# Shaping a minibinder for a HicB family antitoxin

The binding site on this HicB family antitoxin, from a Lentilactobacillus toxin-antitoxin system, poses a mixed chemical problem. A strand edge offers backbone groups that need hydrogen-bond partners, aliphatic and aromatic side chains present surfaces to shield from water, and charged residues lie among them. A 64-residue minibinder has to accommodate all of these within one small fold.

Target sequence: MMHHLLTISLINESGYIMGDTEKRFLLRLSQQLYEKLAAEATEKNKSVNAYIVSLLEDAEGDTNFEHRQFIGRAIAGKNIYVESGLVMVSGIYYRYLIDDNSHVDKRARYTVIEANGNILTLRKIKE

Starting binder sequence: SSEEEYDRELRQANRFFRLLRKLAKKASPEDRKAFEELMERMRETIREYFKKRGKFSFEFEIFN

Here is the predicted structure of the unmutated complex.
Amino acid sequence: MMHHLLTISLINESGYIMGDTEKRFLLRLSQQLYEKLAAEATEKNKSVNAYIVSLLEDAEGDTNFEHRQFIGRAIAGKNIYVESGLVMVSGIYYRYLIDDNSHVDKRARYTVIEANGNILTLRKIKE
Amino acid sequence: SSEEEYDRELRQANRFFRLLRKLAKKASPEDRKAFEELMERMRETIREYFKKRGKFSFEFEIFN
Repeated sequence: MMHHLLTISLINESGYIMGDTEKRFLLRLSQQLYEKLAAEATEKNKSVNAYIVSLLEDAEGDTNFEHRQFIGRAIAGKNIYVESGLVMVSGIYYRYLIDDNSHVDKRARYTVIEANGNILTLRKIKE
Repeated sequence: SSEEEYDRELRQANRFFRLLRKLAKKASPEDRKAFEELMERMRETIREYFKKRGKFSFEFEIFN
């Protein structure tokens, strides 16, 4: 059995103004990983494709659980991307607000004091 | 509104990051590096896209 590929394509719908129209991310699934996923899918009476789609669709529940774990966590200021309007927490991007609207200091740390939807409210930890 | 579009697009991107994180947990330690590198390339692309205030969508495909 040959390799199995997972393709994720990001389509830039503004592309003629900004350049690239498509960016592809390819991942070859090892046979070992594919067989593990196939066994899990069979247990749930699903094809491998349907099983992977179900994992993708299950993201909303994970978000709620993760948000509860974030409150009180310290976030390094270097993970706040001001020009993009994003903060990275555990490899996932969120929008953010600074509670007092002060400028981001990349050398500081911030506490997550609130999480609503994809927006985290951050409070600077004084040093 | 542009705020709702950003939020929707970010939610969609995060679903893919969560999928890849789940698959990485099922992978062998040696395979996890490939997942981490892929996720980092996706993160860099997403940061640039939001910086440029562009509009994007994802397409998803599995080959067997």

The starting binder lays two helices against the target and pairs its C-terminal strand with the target strand that begins at Leu5. Each candidate makes substitutions in the working design, meaning the best binder so far. All structures and effects on binding described here are computed, with none measured.

## 1. A34F/R43V

The A34F/R43V pair in helix 2 gives a large predicted loss, and the starting binder remains the working design. Originally, binder Ala34 only grazes target Leu27, while binder Arg43 rests against target Gly91 and Tyr93 and hydrogen-bonds to the Gly91 backbone. The candidate cannot be placed reliably on the target, so its new contacts are unknown. Crowding by phenylalanine and the short reach of valine are both plausible causes.

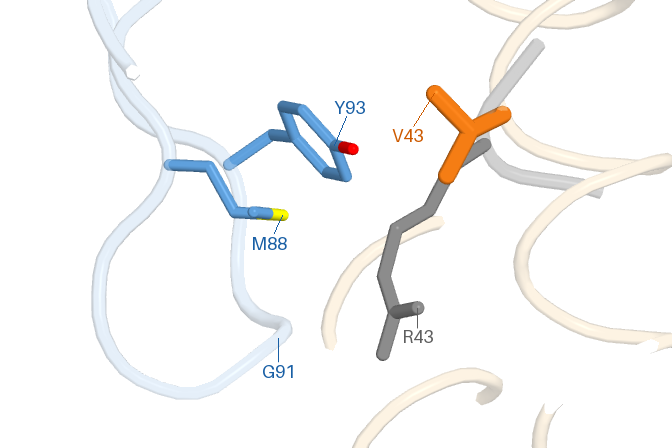
R43V near target Met88, Gly91 and Tyr93, with the old side chain gray, the new one orange and target residues blue. Dashes in these pictures mark polar contacts in a single prediction; a bond that most other predictions lack is treated as absent in the text.

## 2. R21Q/G54E

R21Q/G54E is expected to enhance affinity and becomes the working design. In helix 1, Gln21 keeps arginine's hydrogen bond to the target Ser90 backbone but gives up a salt bridge to target Glu66 and contact with Ile92. In the binder's loop, Gly54 scarcely reaches target Ser14, whereas Glu54 lies against target Asn12 and hydrogen-bonds to it. This added polar contact may outweigh the losses, although neither substitution is tested alone.

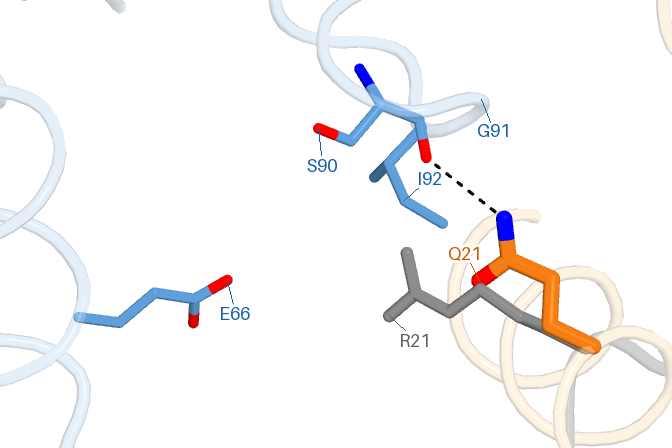
R21Q with target Glu66, Ser90, Gly91 and Ile92.

## 3. Y49N

Predicted affinity is about the same with Y49N, which is not kept. In helix 2, Tyr49 leans on target Leu10, while the smaller asparagine merely brushes target Lys23. Nearby hydrogen bonds to target Asn12 and Glu13 disappear, but binder Phe17 and Gln21 gain contact with target Ile92. These changes may offset each other.

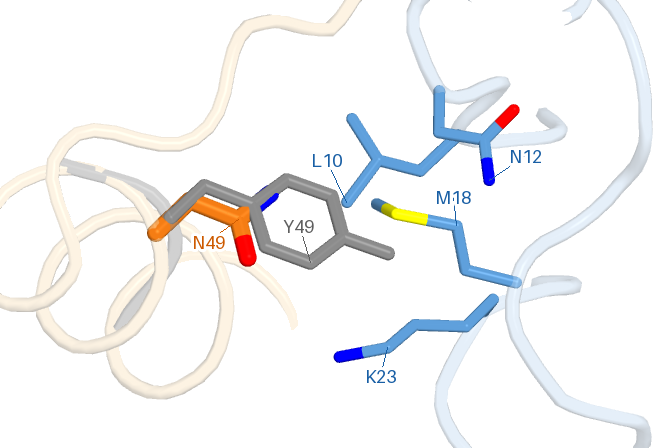
Y49N with target Leu10, Asn12, Met18 and Lys23.

## 4. F60L/F63H

The strand substitutions F60L/F63H outperform the working design in silico, and both are carried forward. Binder Phe60 nestles among target Leu6, Ile8, Ile52 and Leu56, whereas leucine touches this region only lightly. Binder His63 preserves phenylalanine's packing and backbone pairing with target Leu5, and binder Asn64 gains a hydrogen bond to target Asn49. The strand's end may settle more comfortably, but the thinner packing does not itself explain the gain.

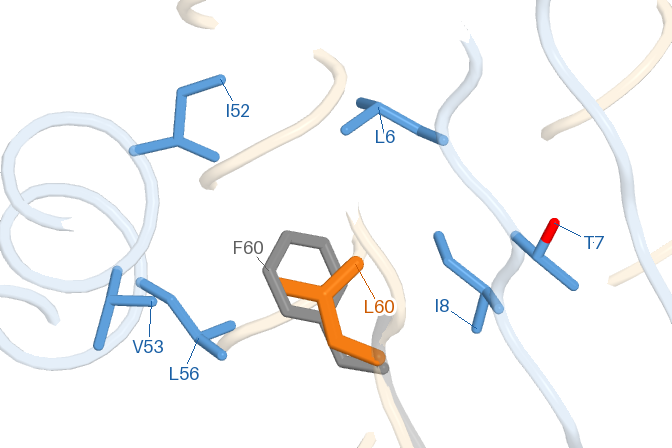
F60L with target Leu6, Thr7, Ile8, Ile52, Val53 and Leu56.

## 5. F50N

F50N is level with the working design by the score and is set aside. At this helix 2 position, asparagine meets target Ser84 and Leu86, as phenylalanine does. Packing lapses between binder Ile46 and target Leu10, and between binder Lys55 and target Glu13. The aromatic ring appears dispensable here.

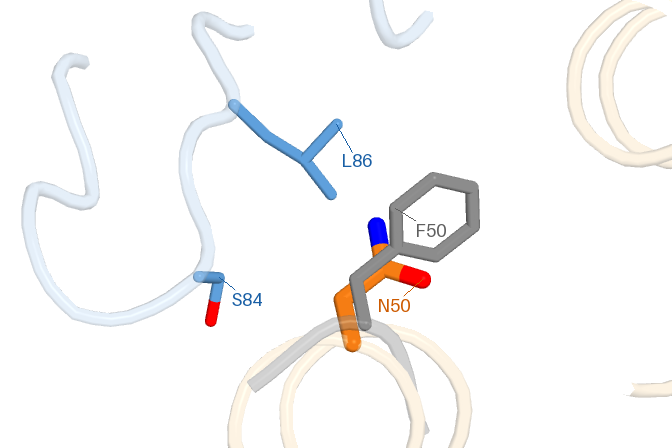
F50N beside target Ser84 and Leu86.

## 6. R43I/N64H

Predicted affinity is lower for R43I/N64H, so the working design stands. Binder Arg43 spans target Met88, Gly91 and Tyr93, but isoleucine reaches only Tyr93 and loses the hydrogen bond to Gly91. Binder Ile46 also loses its packing. At the C-terminus, His64 retains asparagine's contacts with target Tyr34 and Asn49 and adds a hydrogen bond to Tyr34. The short, branched residue at 43 is therefore the likelier cause, though the pair leaves this unproven.

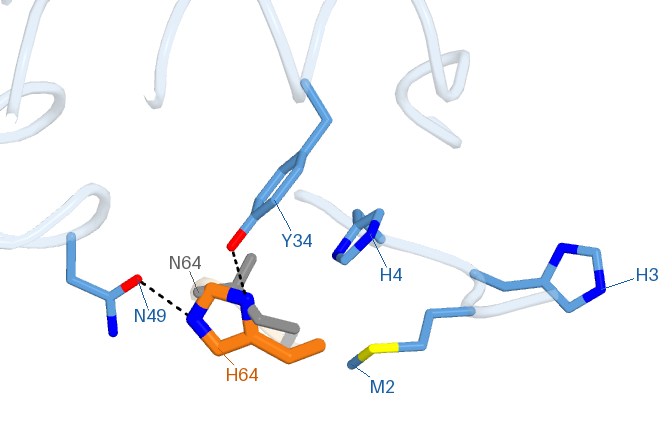
N64H with target Met2, His3, His4, Tyr34 and Asn49.

## 7. L19D/L38M

L19D/L38M is expected to reduce affinity sharply and is discarded. Leu19 in helix 1 fits against target Ile52, Leu55 and Leu56, of which aspartate retains only Leu56. In helix 2, Met38 stays on target Phe25 and Leu27 while trading Leu26 for Ile8. Stripping water from a carboxylate to place it among hydrocarbons is costly, so Asp19 is the main suspect, although its effect is not isolated.

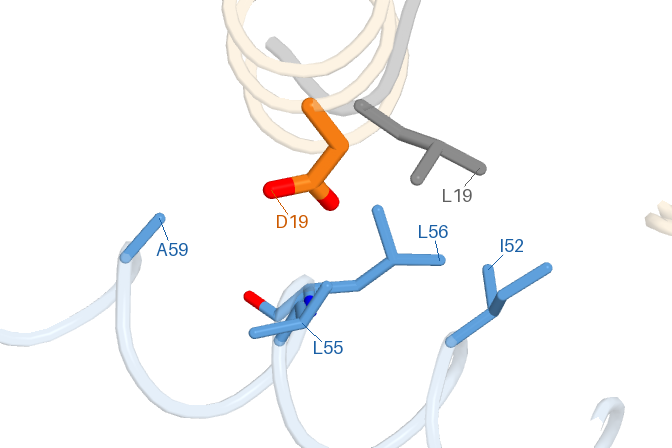
L19D with target Ile52, Leu55, Leu56 and Ala59.

## 8. K26L/E61D

K26L/E61D leaves predicted affinity essentially unchanged, and neither substitution is retained. Binder Lys26 lies along target Lys36 and Leu37 and forms a salt bridge with Glu40. Leucine instead touches target Leu33 and uses its backbone to hydrogen-bond to Lys36. Binder Lys22 takes over the salt bridge, perhaps compensating, while releasing the target Leu55 backbone. Binder Asp61 pairs with target Thr7 through the main chain, just as glutamate does.

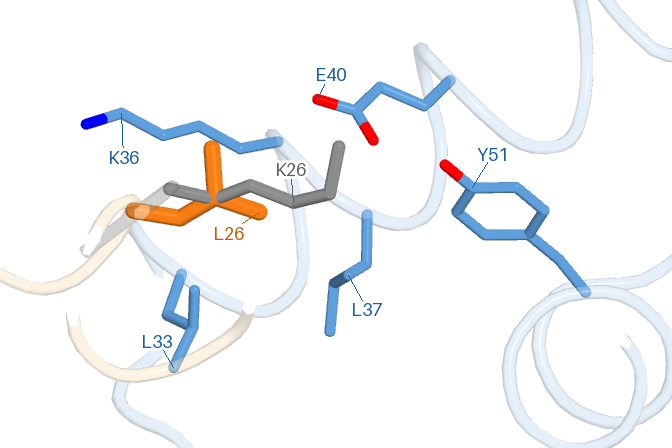
K26L with target Leu33, Lys36, Leu37, Glu40 and Tyr51.

## 9. R47W/K55N

In silico, R47W/K55N performs much like the working design, which stays in place. Tryptophan at binder position 47 keeps contact with target Tyr81 and rests on Glu83 and Ser84, but loses arginine's hydrogen bonds to Ser84 and Tyr93. Binder Asn55 preserves the loop's hydrogen bonds to target Glu13 and Ser14. Those bonds use the binder's backbone, which may explain why the side chain can change.

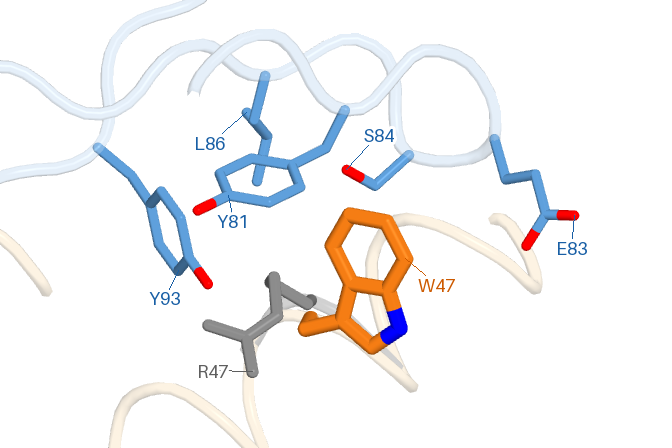
R47W with target Tyr81, Glu83, Ser84, Leu86 and Tyr93.

## 10. R43M

R43M brings no clear predicted gain or loss, so the binder keeps Arg43. Methionine covers the same target residues, Met88, Gly91 and Tyr93, without the hydrogen bond to Gly91. Set beside the valine and isoleucine candidates, this suggests that a long, flexible chain matters more here than charge. The inference is tentative because each of those candidates carries a second substitution.

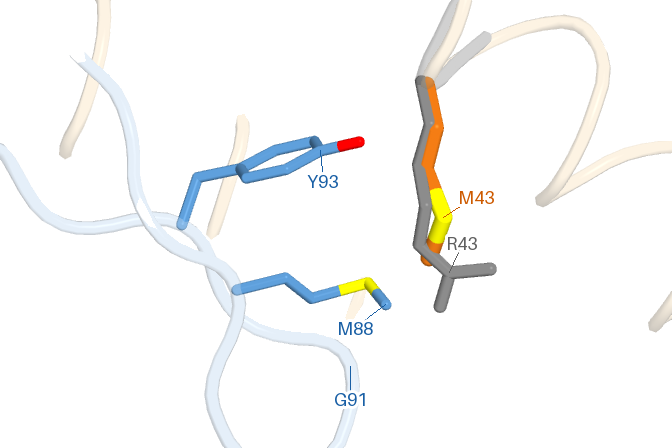
R43M with target Met88, Gly91 and Tyr93.

## 11. D7N/E59K

Predicted affinity is higher with D7N/E59K, and both substitutions enter the working design. In helix 1, Asn7 retains a backbone hydrogen bond to target Asn118 but loses aspartate's salt bridge to Arg95. On the binder's strand, Lys59 stays paired with target Ser9 while giving up glutamate's contact with Ile11. These contacts do not account for the improvement. The shift toward positive charge could help, since the site includes several acidic residues.

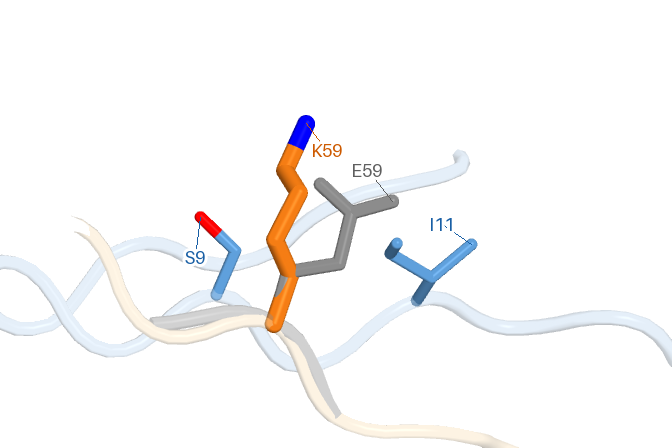
E59K beside target Ser9 and Ile11.

## 12. A27I

A27I underperforms in silico and is dropped. Alanine and isoleucine both touch target Leu33 from the loop between the binder's helices, so the extra bulk finds no new partner. Nearby, binder Lys26 shifts its packing from target Glu40 toward Leu33, and binder Asp31 loses its hydrogen bond to target Ser30. The larger side chain may be displacing a closely fitted turn.

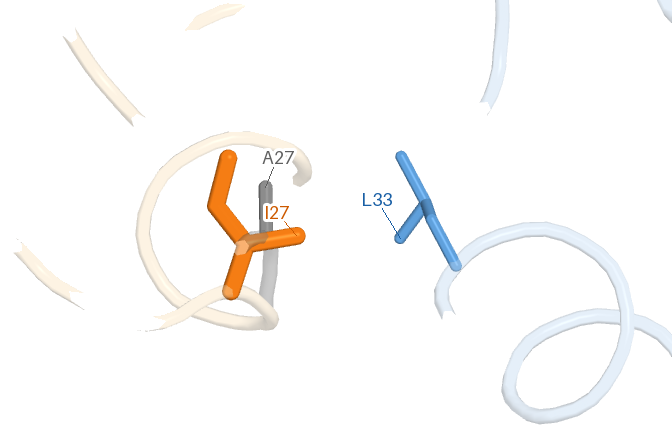
A27I beside target Leu33.

## 13. R41E

The charge reversal R41E has little effect on predicted affinity and is not adopted. Both side chains lie against target Phe25 from helix 2, which suggests that their methylene groups supply the contact and the charged tip matters little. Binder Tyr49 gains a hydrogen bond to target Asn12, while binder Thr45 and Ile46 lose touch with target Leu10.

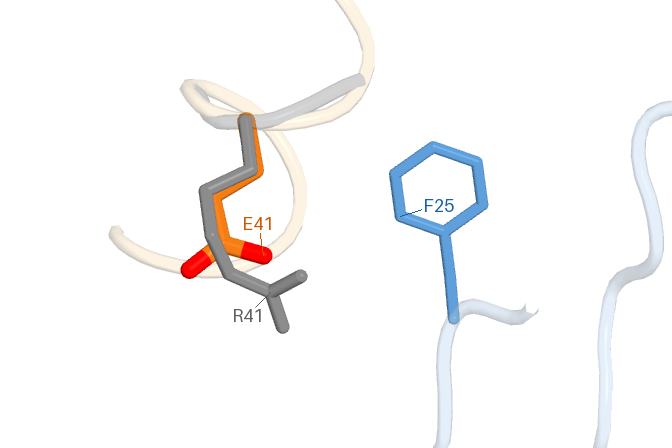
R41E beside target Phe25.

## 14. F58L

F58L is superior by the score and joins the working design. Binder Phe58 contacts target Ile8 and Leu10, and leucine keeps only Leu10. Elsewhere, binder Tyr49 gains a hydrogen bond to target Asn12, and binder Asn14 and Ser57 settle against target Tyr93 and Glu13, respectively. Helix 2 loses some packing on target Leu10, and binder Arg18 loses its hydrogen bond to target Tyr94. The gain belongs to this substitution, possibly because a smaller hydrophobic residue lets its neighbors fit better.

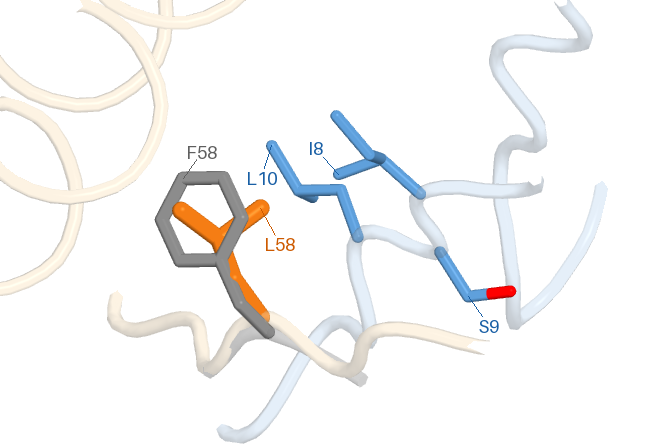
F58L with target Ile8, Ser9 and Leu10.

## 15. R47Y

With R47Y, computed affinity holds roughly steady, and the binder retains Arg47. Tyrosine maintains packing against target Tyr81 and Tyr93 and hydrogen-bonds to Ser84, though arginine's bond to Tyr93 is gone. Together with the tryptophan candidate, this suggests that the patch accepts several large side chains, charged or aromatic.

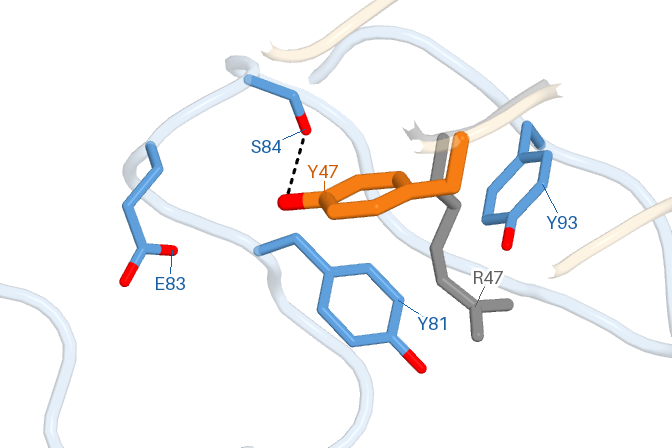
R47Y with target Tyr81, Glu83, Ser84 and Tyr93.

## 16. F17A

F17A is about neutral in silico, leaving the working design unchanged. Phe17 in helix 1 rests on target Tyr93, whereas alanine only skims Gly91 and Ile92. Binder Arg43 exchanges its hydrogen bond to target Gly91 for one from its own backbone to target Tyr93. The Phe17 ring seems to add little, perhaps because other binder residues already cover that tyrosine.

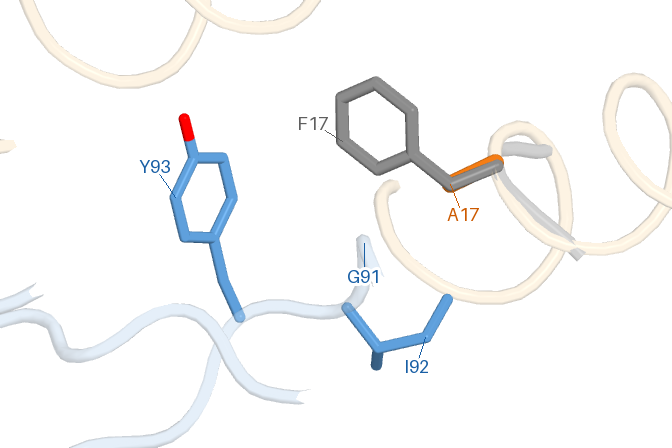
F17A with target Gly91, Ile92 and Tyr93.

## The resulting design

The best design overall is candidate 14, which carries D7N/R21Q/G54E/F58L/E59K/F60L/F63H. Its predicted affinity is far higher than that of the starting binder, and its interface is modelled with confidence.

Final binder sequence: SSEEEYNRELRQANRFFRLLQKLAKKASPEDRKAFEELMERMRETIREYFKKREKFSLKLEIHN

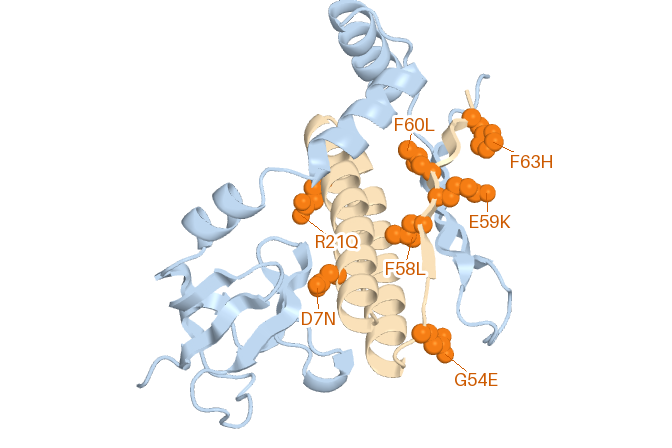
The final complex, with the target pale blue, the binder pale orange and side chains that differ from the start as orange spheres.

## What this target wants from a binder

The predictions favor a hydrophobic center. Binder Phe16, Leu19 and Leu20 together cover target Ile8, Ile52, Leu55 and Leu56, while binder Phe35, Leu38 and Met42 cover the region around target Phe25 and Leu27. Of these binder positions, only 19 and 38 are varied, so the case for the others rests on modelled contacts. Binder position 43 appears to need a long chain, arginine or methionine, that reaches across target Met88, Gly91 and Tyr93.

Along the strand, the models favor backbone pairing from binder positions 57, 59, 61 and 63 to target Ile11, Ser9, Thr7 and Leu5. Leucine is preferred to phenylalanine at binder position 58. The binder's other gains are supported only as pairs: Leu60 with His63, Gln21 with Glu54, and Asn7 with Lys59. Its positions 17, 41, 47, 49 and 50 tolerate the replacements tried, without predicted benefit.

The predictions argue against extra bulk at binder position 27 and, less certainly because the substitutions come in pairs, against a charge at 19, a short branched residue at 43 or a large ring at 34. Overall, they favor nonpolar side chains sized to fit the target's hydrophobic surfaces, alongside an intact strand pairing.